Fitting an antibody to the PC4 C-terminal domain

This site posed a problem of mixed chemistry. An acidic helix lay beside strands and a loop bearing lysines, with hydrophobic side chains scattered among the charges, and one binder had to accommodate them all. The target was a transcriptional coactivator p15 (PC4) C-terminal domain-containing protein, and the binder was an antibody Fv.

Target sequence: MGKEVTFEIVKELGVLSEGKNGWTKQVNIVKWNNGKPKLDIRDWNEDRSKMGKGITLNYDDVQLLFDILEDCKDDLDI

Starting antibody: VH: QVQLVQSGSELKKPGASVKVSCKASEYNIIDYPMNWVKQAPGQGFEWMGWIFRLLEETTYAQGFTGRFVFSLDTSVSTAYLQISSLKAEDTATYYCANQKRTWLGYWGQGTTVTVSS VL: DVVMTQTPPSLPVNPGEPASISCRSSQSLNPRIQPYLVHWYLQKPGQSPQLLIYKASNRASGVPDRFSGSGSGTDFTLKISWVEAEDVGVYFCSQSYRSRTTFGGGTKLEIK

Structure prediction before any mutation:
Amino acid sequence: MGKEVTFEIVKELGVLSEGKNGWTKQVNIVKWNNGKPKLDIRDWNEDRSKMGKGITLNYDDVQLLFDILEDCKDDLDI
Amino acid sequence: QVQLVQSGSELKKPGASVKVSCKASEYNIIDYPMNWVKQAPGQGFEWMGWIFRLLEETTYAQGFTGRFVFSLDTSVSTAYLQISSLKAEDTATYYCANQKRTWLGYWGQGTTVTVSS
Amino acid sequence: DVVMTQTPPSLPVNPGEPASISCRSSQSLNPRIQPYLVHWYLQKPGQSPQLLIYKASNRASGVPDRFSGSGSGTDFTLKISWVEAEDVGVYFCSQSYRSRTTFGGGTKLEIK
């Protein structure tokens, strides 16, 4: 009955890293609470029954983040 | 290489409707936005907006929020621009263009719509 | 609403001479980011537009190195170090920000 966060994985984009106990940091396109799809970077357990900390980026955020990372790739040695 | 092939030119009367198609090859019309651009005769470009299926977003530029509708048919990799209640001022060449980050990488050949009595 | 002011509107040049086209954005953004949002296109006579320069200074594939772009802040320039007959057409700048695109008014380059 209470408020429960719902999600739908619209598209799996990739896995950034593996953590302990089968957790991974994933990049996905996710619909939260039947909202519009957005890019989401978040830790998930193996079967996505549990979610960890993460961040959701809208399209403008994604475009600017890409340009910021490209601009500073020498600072990051990439 | 991305290719965008648009439907043929159209001659229409005021008040009619037109639907311009833009068939994409080597470009995923679900995962990337498709832009529409208007060029009136002898004029520059007006960006009309874009449709982005992956994020379920459609954006129309100011001045194009009424009679203009973008749509996609993903089964045939085709984008559409529909213009209803055609006016003389809609006489123009309409381009579809794929978006790469913030620029328009490849453009269709254009579809000229002529609205005359 | 962003306005891209492009000058000159018409640019007659002799073959072999340099050409310069200016574009100014009415919107002042973070100067480290704004050049990434500014692009140049060429529409040759009877053709659809083609990307010429992206992110202020990067030549698109197949664009000769006599074309160059530069700029910072709100002021951007396209240069042709020597004009050839095939360069005839209309040049447009654009700025794309917050998922919206604004084009400059265009510069018609003609051989004279």
């Amino acid at each position: 009955m209470g408020k429960e966060v719902t999600f739908e994985i619209v598209k799996e984009l990739g896995v950034l890293s593996e953590g302990k106990n089968g957790w991974t940091k994933q990049v996905n396109i996710v619909k939260w609470n039947n909202g519009k799809p957005k890019l989401d970077i978040r830790d998930w357990n193996e079967d996505r029954s549990k979610m960890g900390k993460g961040i959701t980026l809208n399209y403008d955020d994604v475009q600017l983040l890409f340009d910021i990372l490209e601009d500073c790739k020498d600072d990051l040695d990439i | 290489q991305v290719q965008l092939v648009q439907s043929g030119s159209e001659l229409k009367k005021p008040g009619a409707s037109v639907k311009v198609s833009c068939k994409a090859s080597e470009y995923n019309i679900i995962d990337y936005p498709m832009n529409w651009v208007k060029q009136a005769p002898g004029q520059g470009f007006e960006w009309m907006g874009w449709i982005f299926r992956l994020l379920e977003e459609t954006t129309y530029a100011q001045g194009f929020t009424g009679r203009f509708v973008f749509s996609l048919d993903t089964s045939v990799s085709t984008a559409y621009l529909q213009i209803s209640s055609l006016k003389a001022e809609d006489t123009a060449t309409y381009y579809c263009a794929n978006q790469k980050r913030t620029w328009l990488g490849y453009w269709g050949q254009g579809t000229t719509v002529t609205v005359s009595s | 609403d962003v306005v891209m002011t492009q000058t000159p509107p018409s640019l007659p040049v002799n073959p072999g001479e340099p050409a310069s086209i200016s574009c100014r954005s009415s919107q002042s953004l973070n100067p480290r980011i704004q050049p990434y949002l500014v692009h140049w296109y060429l529409q040759k006579p009877g053709q659809s537009p083609q990307l010429l320069i992206y992110k202020a200074s990067n030549r698109a594939s197949g664009v000769p190195d006599r074309f160059s772009g530069s700029g910072s802040g709100t002021d951007f320039t396209l240069k042709i170090s020597w004009v050839e007959a095939e360069d005839v057409g209309v040049y447009f700048c654009s700025q794309s920000y917050r998922s919206r695109t604004t084009f400059g008014g265009g510069t018609k380059l003609e051989i004279k």

All structures were modelled, and their effects on binding were computed rather than measured. H: and L: mark the antibody's heavy and light chains, and residues without a prefix belong to the target. Numbering runs sequentially along each chain and follows no antibody scheme. Each candidate was made from, and compared with, the best design so far, called the baseline.

1. The first substitution, H:L55F, was favored by the calculation. In CDR-H2, the leucine had rested against Ile29, Pro37 and Tyr59, whereas the phenylalanine met Ile29, Lys38 and Tyr59. Its broader ring probably covered this largely nonpolar patch better. Although L:Tyr36 and the L:Ser99 backbone lost hydrogen bonds, this became the baseline.

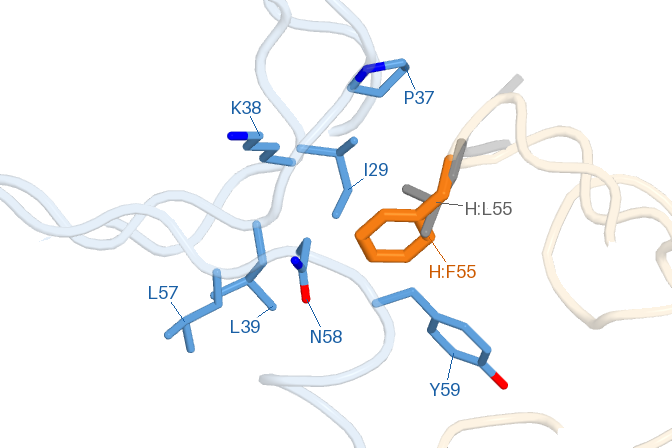
H:L55F near Ile29, Pro37, Lys38 and Tyr59, with the old side chain gray, the new one orange and target residues blue. Here and below, any dashes link polar atoms that lie close in one sampled model; the description keeps to bonds found in a majority of the models.

2. L:I33L was computed to be unfavorable. The CDR-L1 isoleucine had only grazed Leu64 and Asp67, and leucine settled against Leu64. Elsewhere, however, H:Gln99 lost its hydrogen bond to Tyr59 and L:Lys55 its salt bridge to Glu70, which may have outweighed the local packing.

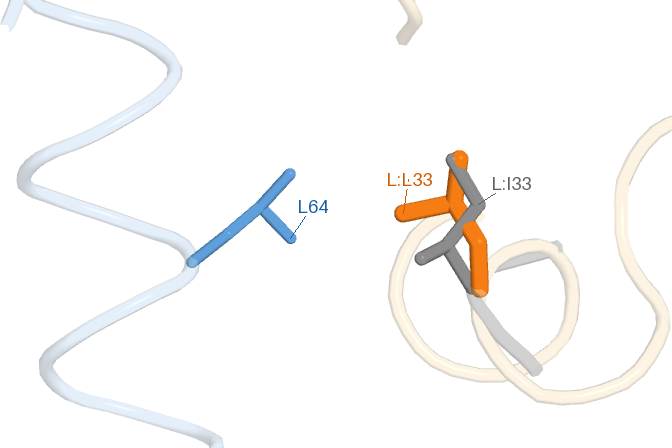
L:I33L beside Leu64, with the old binder laid onto the new pose.

3. With L:R32I, the antibody was less likely to bind, by the model. The CDR-L1 arginine had lain against Asp71 and paired with its charge, while isoleucine found no lasting partner. Other contacts shifted too, but the missing salt bridge seemed the simplest explanation.

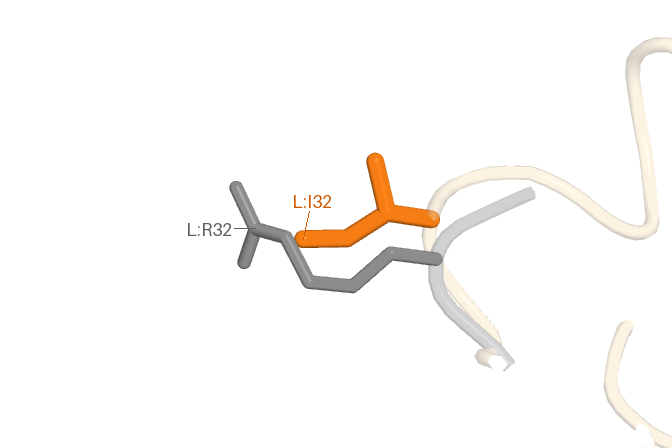
L:R32I, with the old binder laid onto the new pose and no target residue close enough to draw.

4. The combination H:D31L/H:L54N/L:Y36E/L:S99R was strongly disfavored. The original residues had supplied a salt bridge to Lys11, packing against Lys11, Ile29 and the acidic helix, and hydrogen bonds to Asp60 and Gln63. The model could not place this candidate reliably, and no single substitution could be blamed.

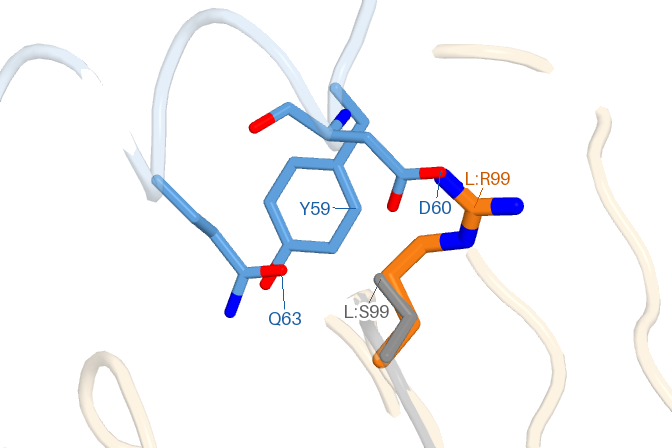
L:S99R near Tyr59, Asp60 and Gln63, with the variant laid onto the earlier pose.

5. H:F52L/H:R53A/H:F55L/L:R32S was computed to be highly unfavorable. It removed both phenylalanines beside Tyr59 and the arginine paired with Asp71, along with H:Arg53, which had no stable contact. Its binding geometry was uncertain, so the cost of each loss remained unknown.

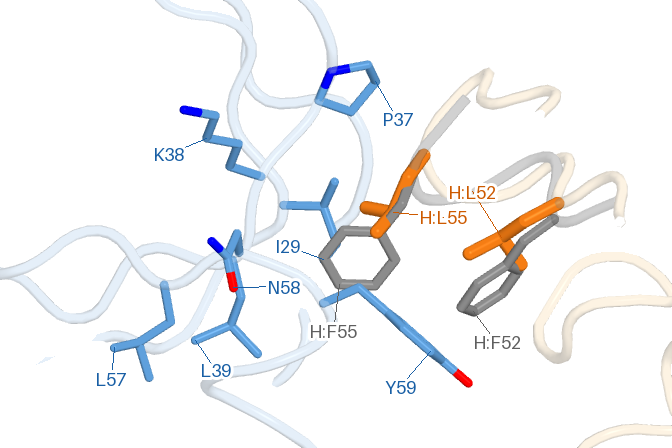
H:F55L and H:F52L near Ile29, Pro37, Lys38 and Tyr59.

6. The calculation favored L:L37R. This CDR-L1 leucine had scarcely reached Asp67, but arginine formed a salt bridge with it, plausibly because a long, positive side chain suited the carboxylate. L:Ile33 also gained contact with Ile68 and L:Tyr36 regained its hydrogen bond to Asp71, while H:Gln99 lost its bond to Tyr59. The substitution was carried forward.

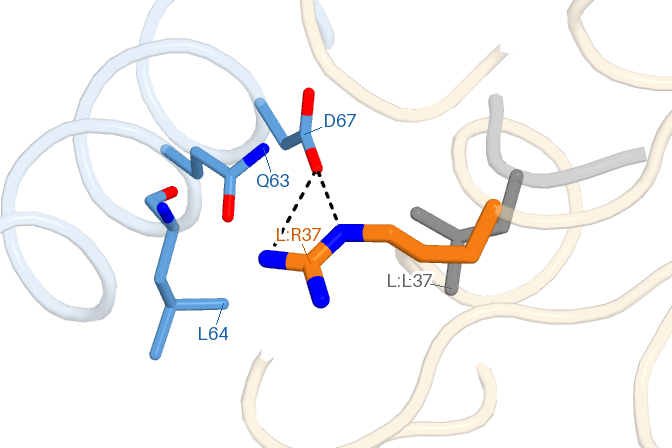
L:L37R beside Gln63, Leu64 and Asp67.

7. H:G105L was computed to be about neutral. Neither glycine nor leucine at this CDR-H3 position engaged the target consistently, and the baseline kept its glycine.

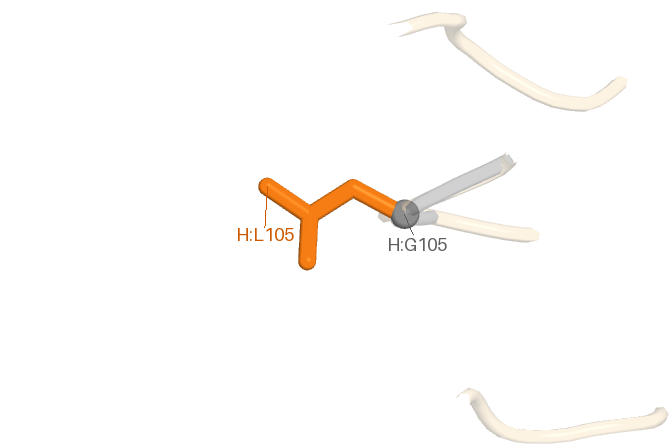
H:G105L, with no target residue close enough to draw.

8. By the model, H:P33L made binding far less likely. Both proline and leucine touched Tyr59, so the contacts did not explain the drop. Proline's compact, rigid ring may have helped to shape CDR-H1.

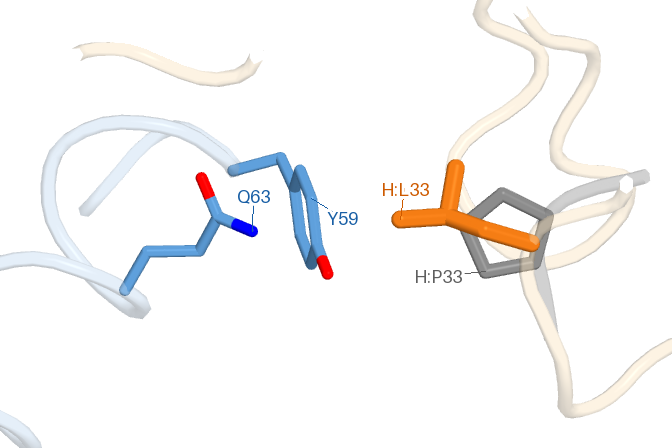
H:P33L beside Tyr59 and Gln63.

9. The reversion H:F55L was disfavored by the calculation. Leucine again contacted Pro37 in place of Lys38. H:Glu57 lost a salt bridge to Lys36, while H:Gln99 recovered its hydrogen bond to Tyr59. The predicted preference for phenylalanine thus held in a second background.

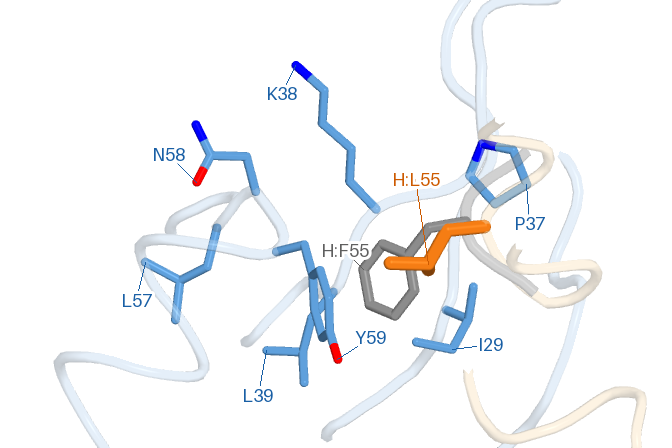
H:F55L among Ile29, Pro37, Lys38 and Tyr59.

10. H:F52T came out as highly unfavorable in the calculation. The CDR-H2 phenylalanine had leaned on Tyr59, whereas the small, polar threonine made no persistent contact. The light chain gained salt bridges, but H:Asp31 lost Lys11 and H:Arg101 lost its backbone bond to Gln63, suggesting that the ring helped to position the whole interface.

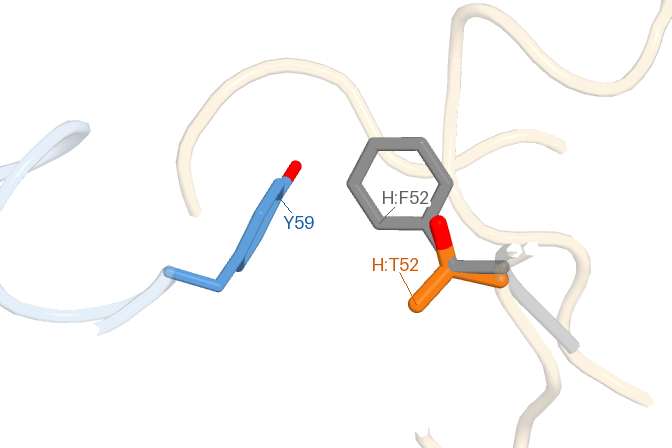
H:F52T beside Tyr59.

11. The candidate H:E57Q/L:N30G/L:I33L/L:P35R was more likely to bind, by the model. L:Arg35 made a salt bridge to Asp71 where proline had had no steady partner, while H:Gln57 gave up the bridge to Lys36 and merely brushed Tyr59. L:Leu33 kept isoleucine's contacts with Asp67, Ile68 and Asp71, and L:Gly30, like the asparagine before it, stayed unengaged. The new charge pair was a plausible contributor, though no candidate isolated it. All four substitutions entered the baseline, including one that had been disfavored alone in an earlier background.

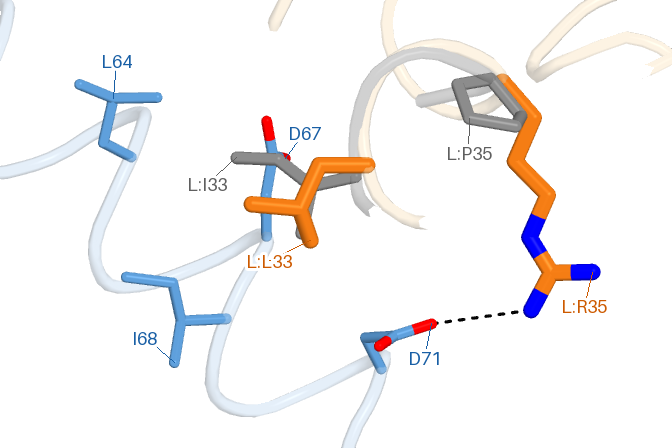
L:I33L and L:P35R near Leu64, Asp67, Ile68 and Asp71.

12. The calculation strongly disfavored H:F55V. Packing against Ile29, Lys38 and Tyr59 gave way to glancing contact with Lys36 and Pro37. Reach probably mattered here: phenylalanine spanned the patch, leucine did so less well, and valine fell short.

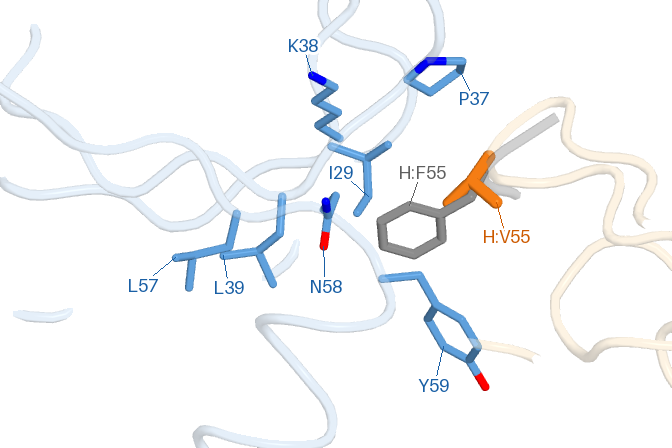
H:F55V near Ile29, Pro37, Lys38 and Tyr59.

13. L:R37Y was computed to be unfavorable. Tyrosine still reached Asp67, but offered a neutral hydrogen bond in place of a salt bridge. Together with the earlier leucine, this suggested that charge counted for more than contact alone.

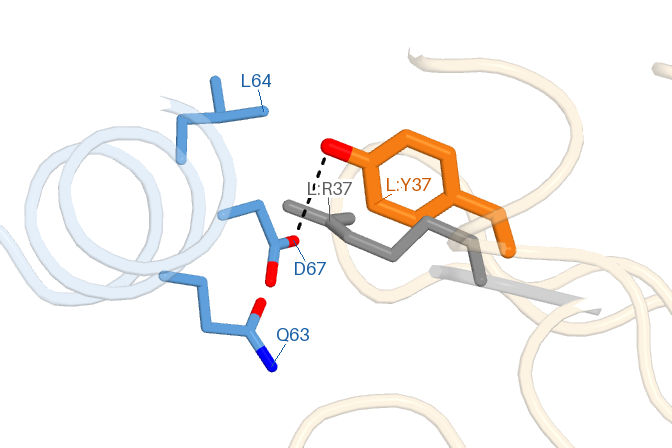
L:R37Y beside Gln63, Leu64 and Asp67.

14. L:Y36K left the antibody less likely to bind, by the model. The CDR-L1 tyrosine had lain across Asp67, Glu70 and Asp71, hydrogen bonding to the last. Lysine touched Asp67 and formed salt bridges with Glu70 and Asp71, but L:Arg35 lost its own bridge and L:Leu33 shifted from Ile68 and Asp71 toward Leu64. The added charge may have competed with its neighbors while sacrificing the ring's flat surface.

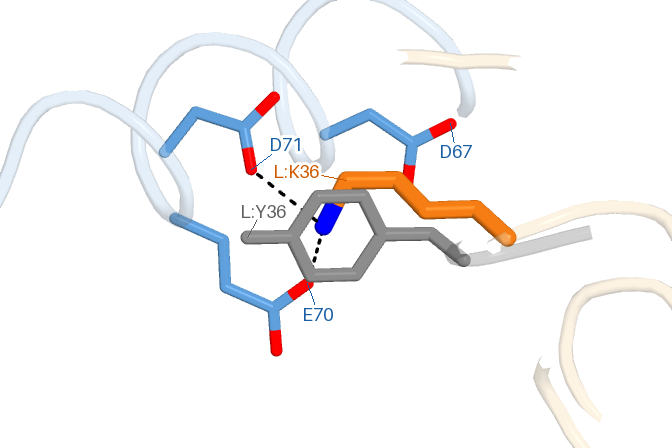
L:Y36K beside Asp67, Glu70 and Asp71.

15. H:F55G/H:E56D/L:Y36L/L:R37K was heavily disfavored by the calculation. It stripped aromatic rings from both the Ile29 patch and the helix, and shortened the partners of Lys31 and Asp67 while preserving their charges. No dependable arrangement of the complex emerged, leaving the new contacts unknown.

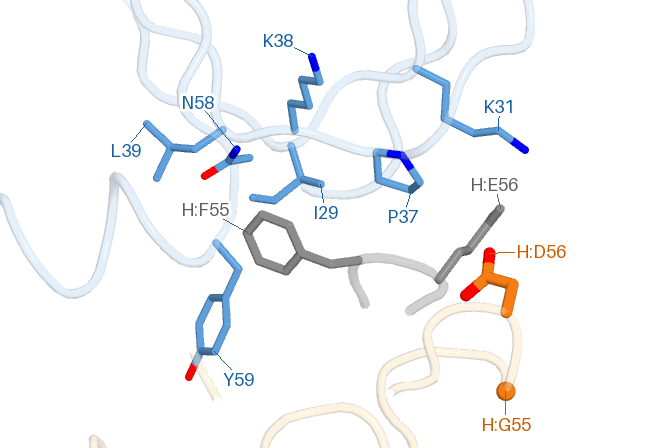
H:F55G and H:E56D near Ile29, Lys31, Pro37 and Tyr59, with the variant laid onto the earlier pose.

16. For H:F52L/H:F55L/H:Q57E/L:R37T, the computed effect was very unfavorable. Both leucines still touched Tyr59, but threonine lost the bridge to Asp67, the restored glutamate found no stable partner, and L:Leu33 slipped off Ile68 and Asp71. Smaller packing surfaces and the lost charge pair may both have contributed.

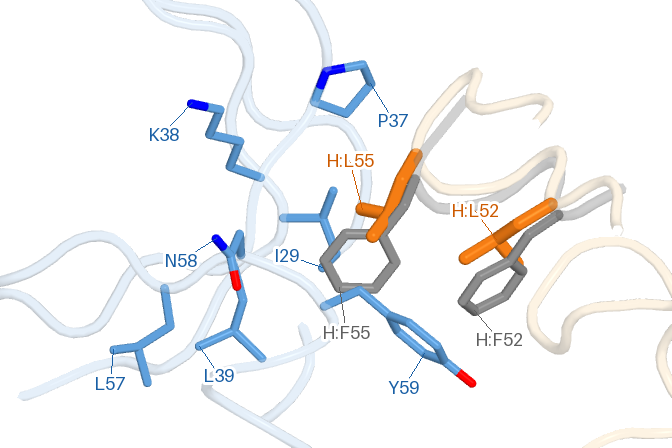
H:F55L and H:F52L among Ile29, Pro37, Lys38 and Tyr59.

17. The model made H:P33E/H:T102A/L:R37H/L:S99V much less likely to bind. These substitutions replaced the proline against Tyr59, a threonine skimming Gln63, the arginine paired with Asp67 and the serine bonded to Asp60. The candidate could not be positioned with confidence, and the effects could not be separated.

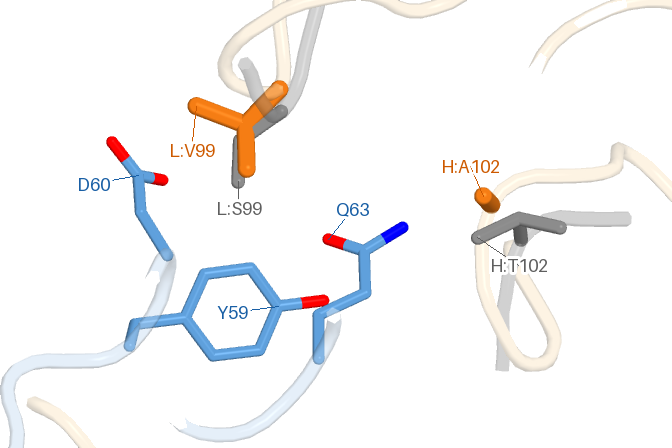
L:S99V and H:T102A near Tyr59, Asp60 and Gln63.

18. L:S99T was neither favored nor disfavored to any clear degree. The CDR-L3 serine had hydrogen bonded to Asp60, whereas threonine simply rested against it. Those bonds apparently offered little advantage over packing, and the baseline stayed as it was.

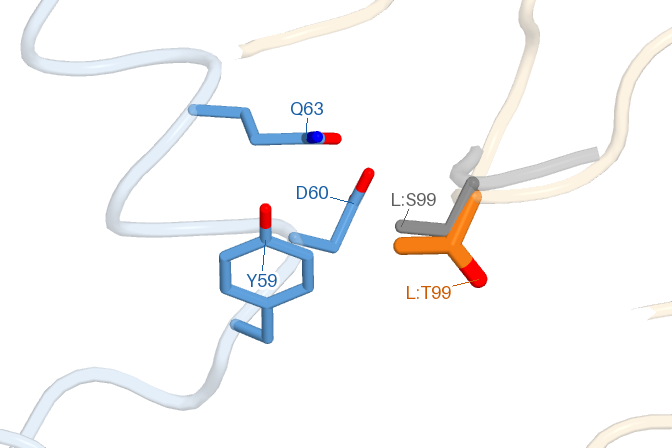
L:S99T beside Tyr59, Asp60 and Gln63.

The best design overall was candidate 11, which carried H:L55F/H:E57Q/L:N30G/L:I33L/L:P35R/L:L37R relative to the start. The calculation strongly favored it over the starting antibody, and its interface was predicted with confidence.

Final antibody: VH: QVQLVQSGSELKKPGASVKVSCKASEYNIIDYPMNWVKQAPGQGFEWMGWIFRLFEQTTYAQGFTGRFVFSLDTSVSTAYLQISSLKAEDTATYYCANQKRTWLGYWGQGTTVTVSS VL: DVVMTQTPPSLPVNPGEPASISCRSSQSLGPRLQRYRVHWYLQKPGQSPQLLIYKASNRASGVPDRFSGSGSGTDFTLKISWVEAEDVGVYFCSQSYRSRTTFGGGTKLEIK

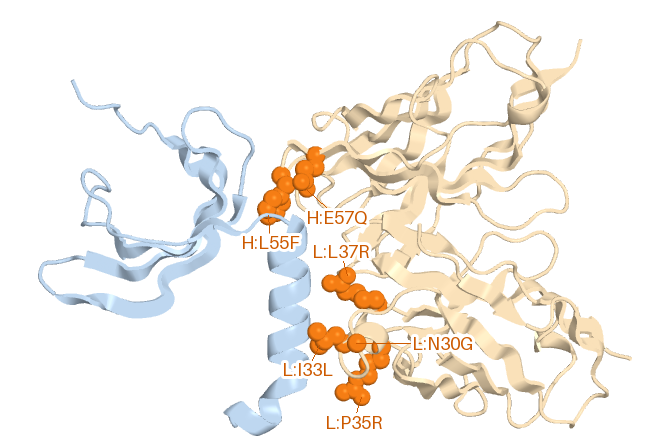
The whole final complex, with the target pale blue, the binder pale orange and side chains that differ from the start as orange spheres.

What, then, did this target want from a binder? Around Tyr59 and Ile29, the predictions favored broad aromatic side chains at H:Phe52 and H:Phe55, together with the compact H:Pro33. H:Trp50 and H:Leu54 completed that surface, and H:Asp31 and H:Glu56 paired with Lys11 and Lys31, although none of these was varied alone.

Along the acidic helix, the predictions favored well-placed arginines, with L:Arg37 facing Asp67 and L:Arg32 facing Asp71, and an aromatic L:Tyr36 among them. L:Arg35, L:Lys55 and H:Arg101 added modelled salt bridges whose individual worth was untested, while L:Ser99 and H:Gly105 each tolerated the single substitution tried. The calculations argued against shrinking the phenylalanines, replacing H:Pro33, neutralizing L:Arg32 or L:Arg37, and trading the ring of L:Tyr36 for yet another positive charge.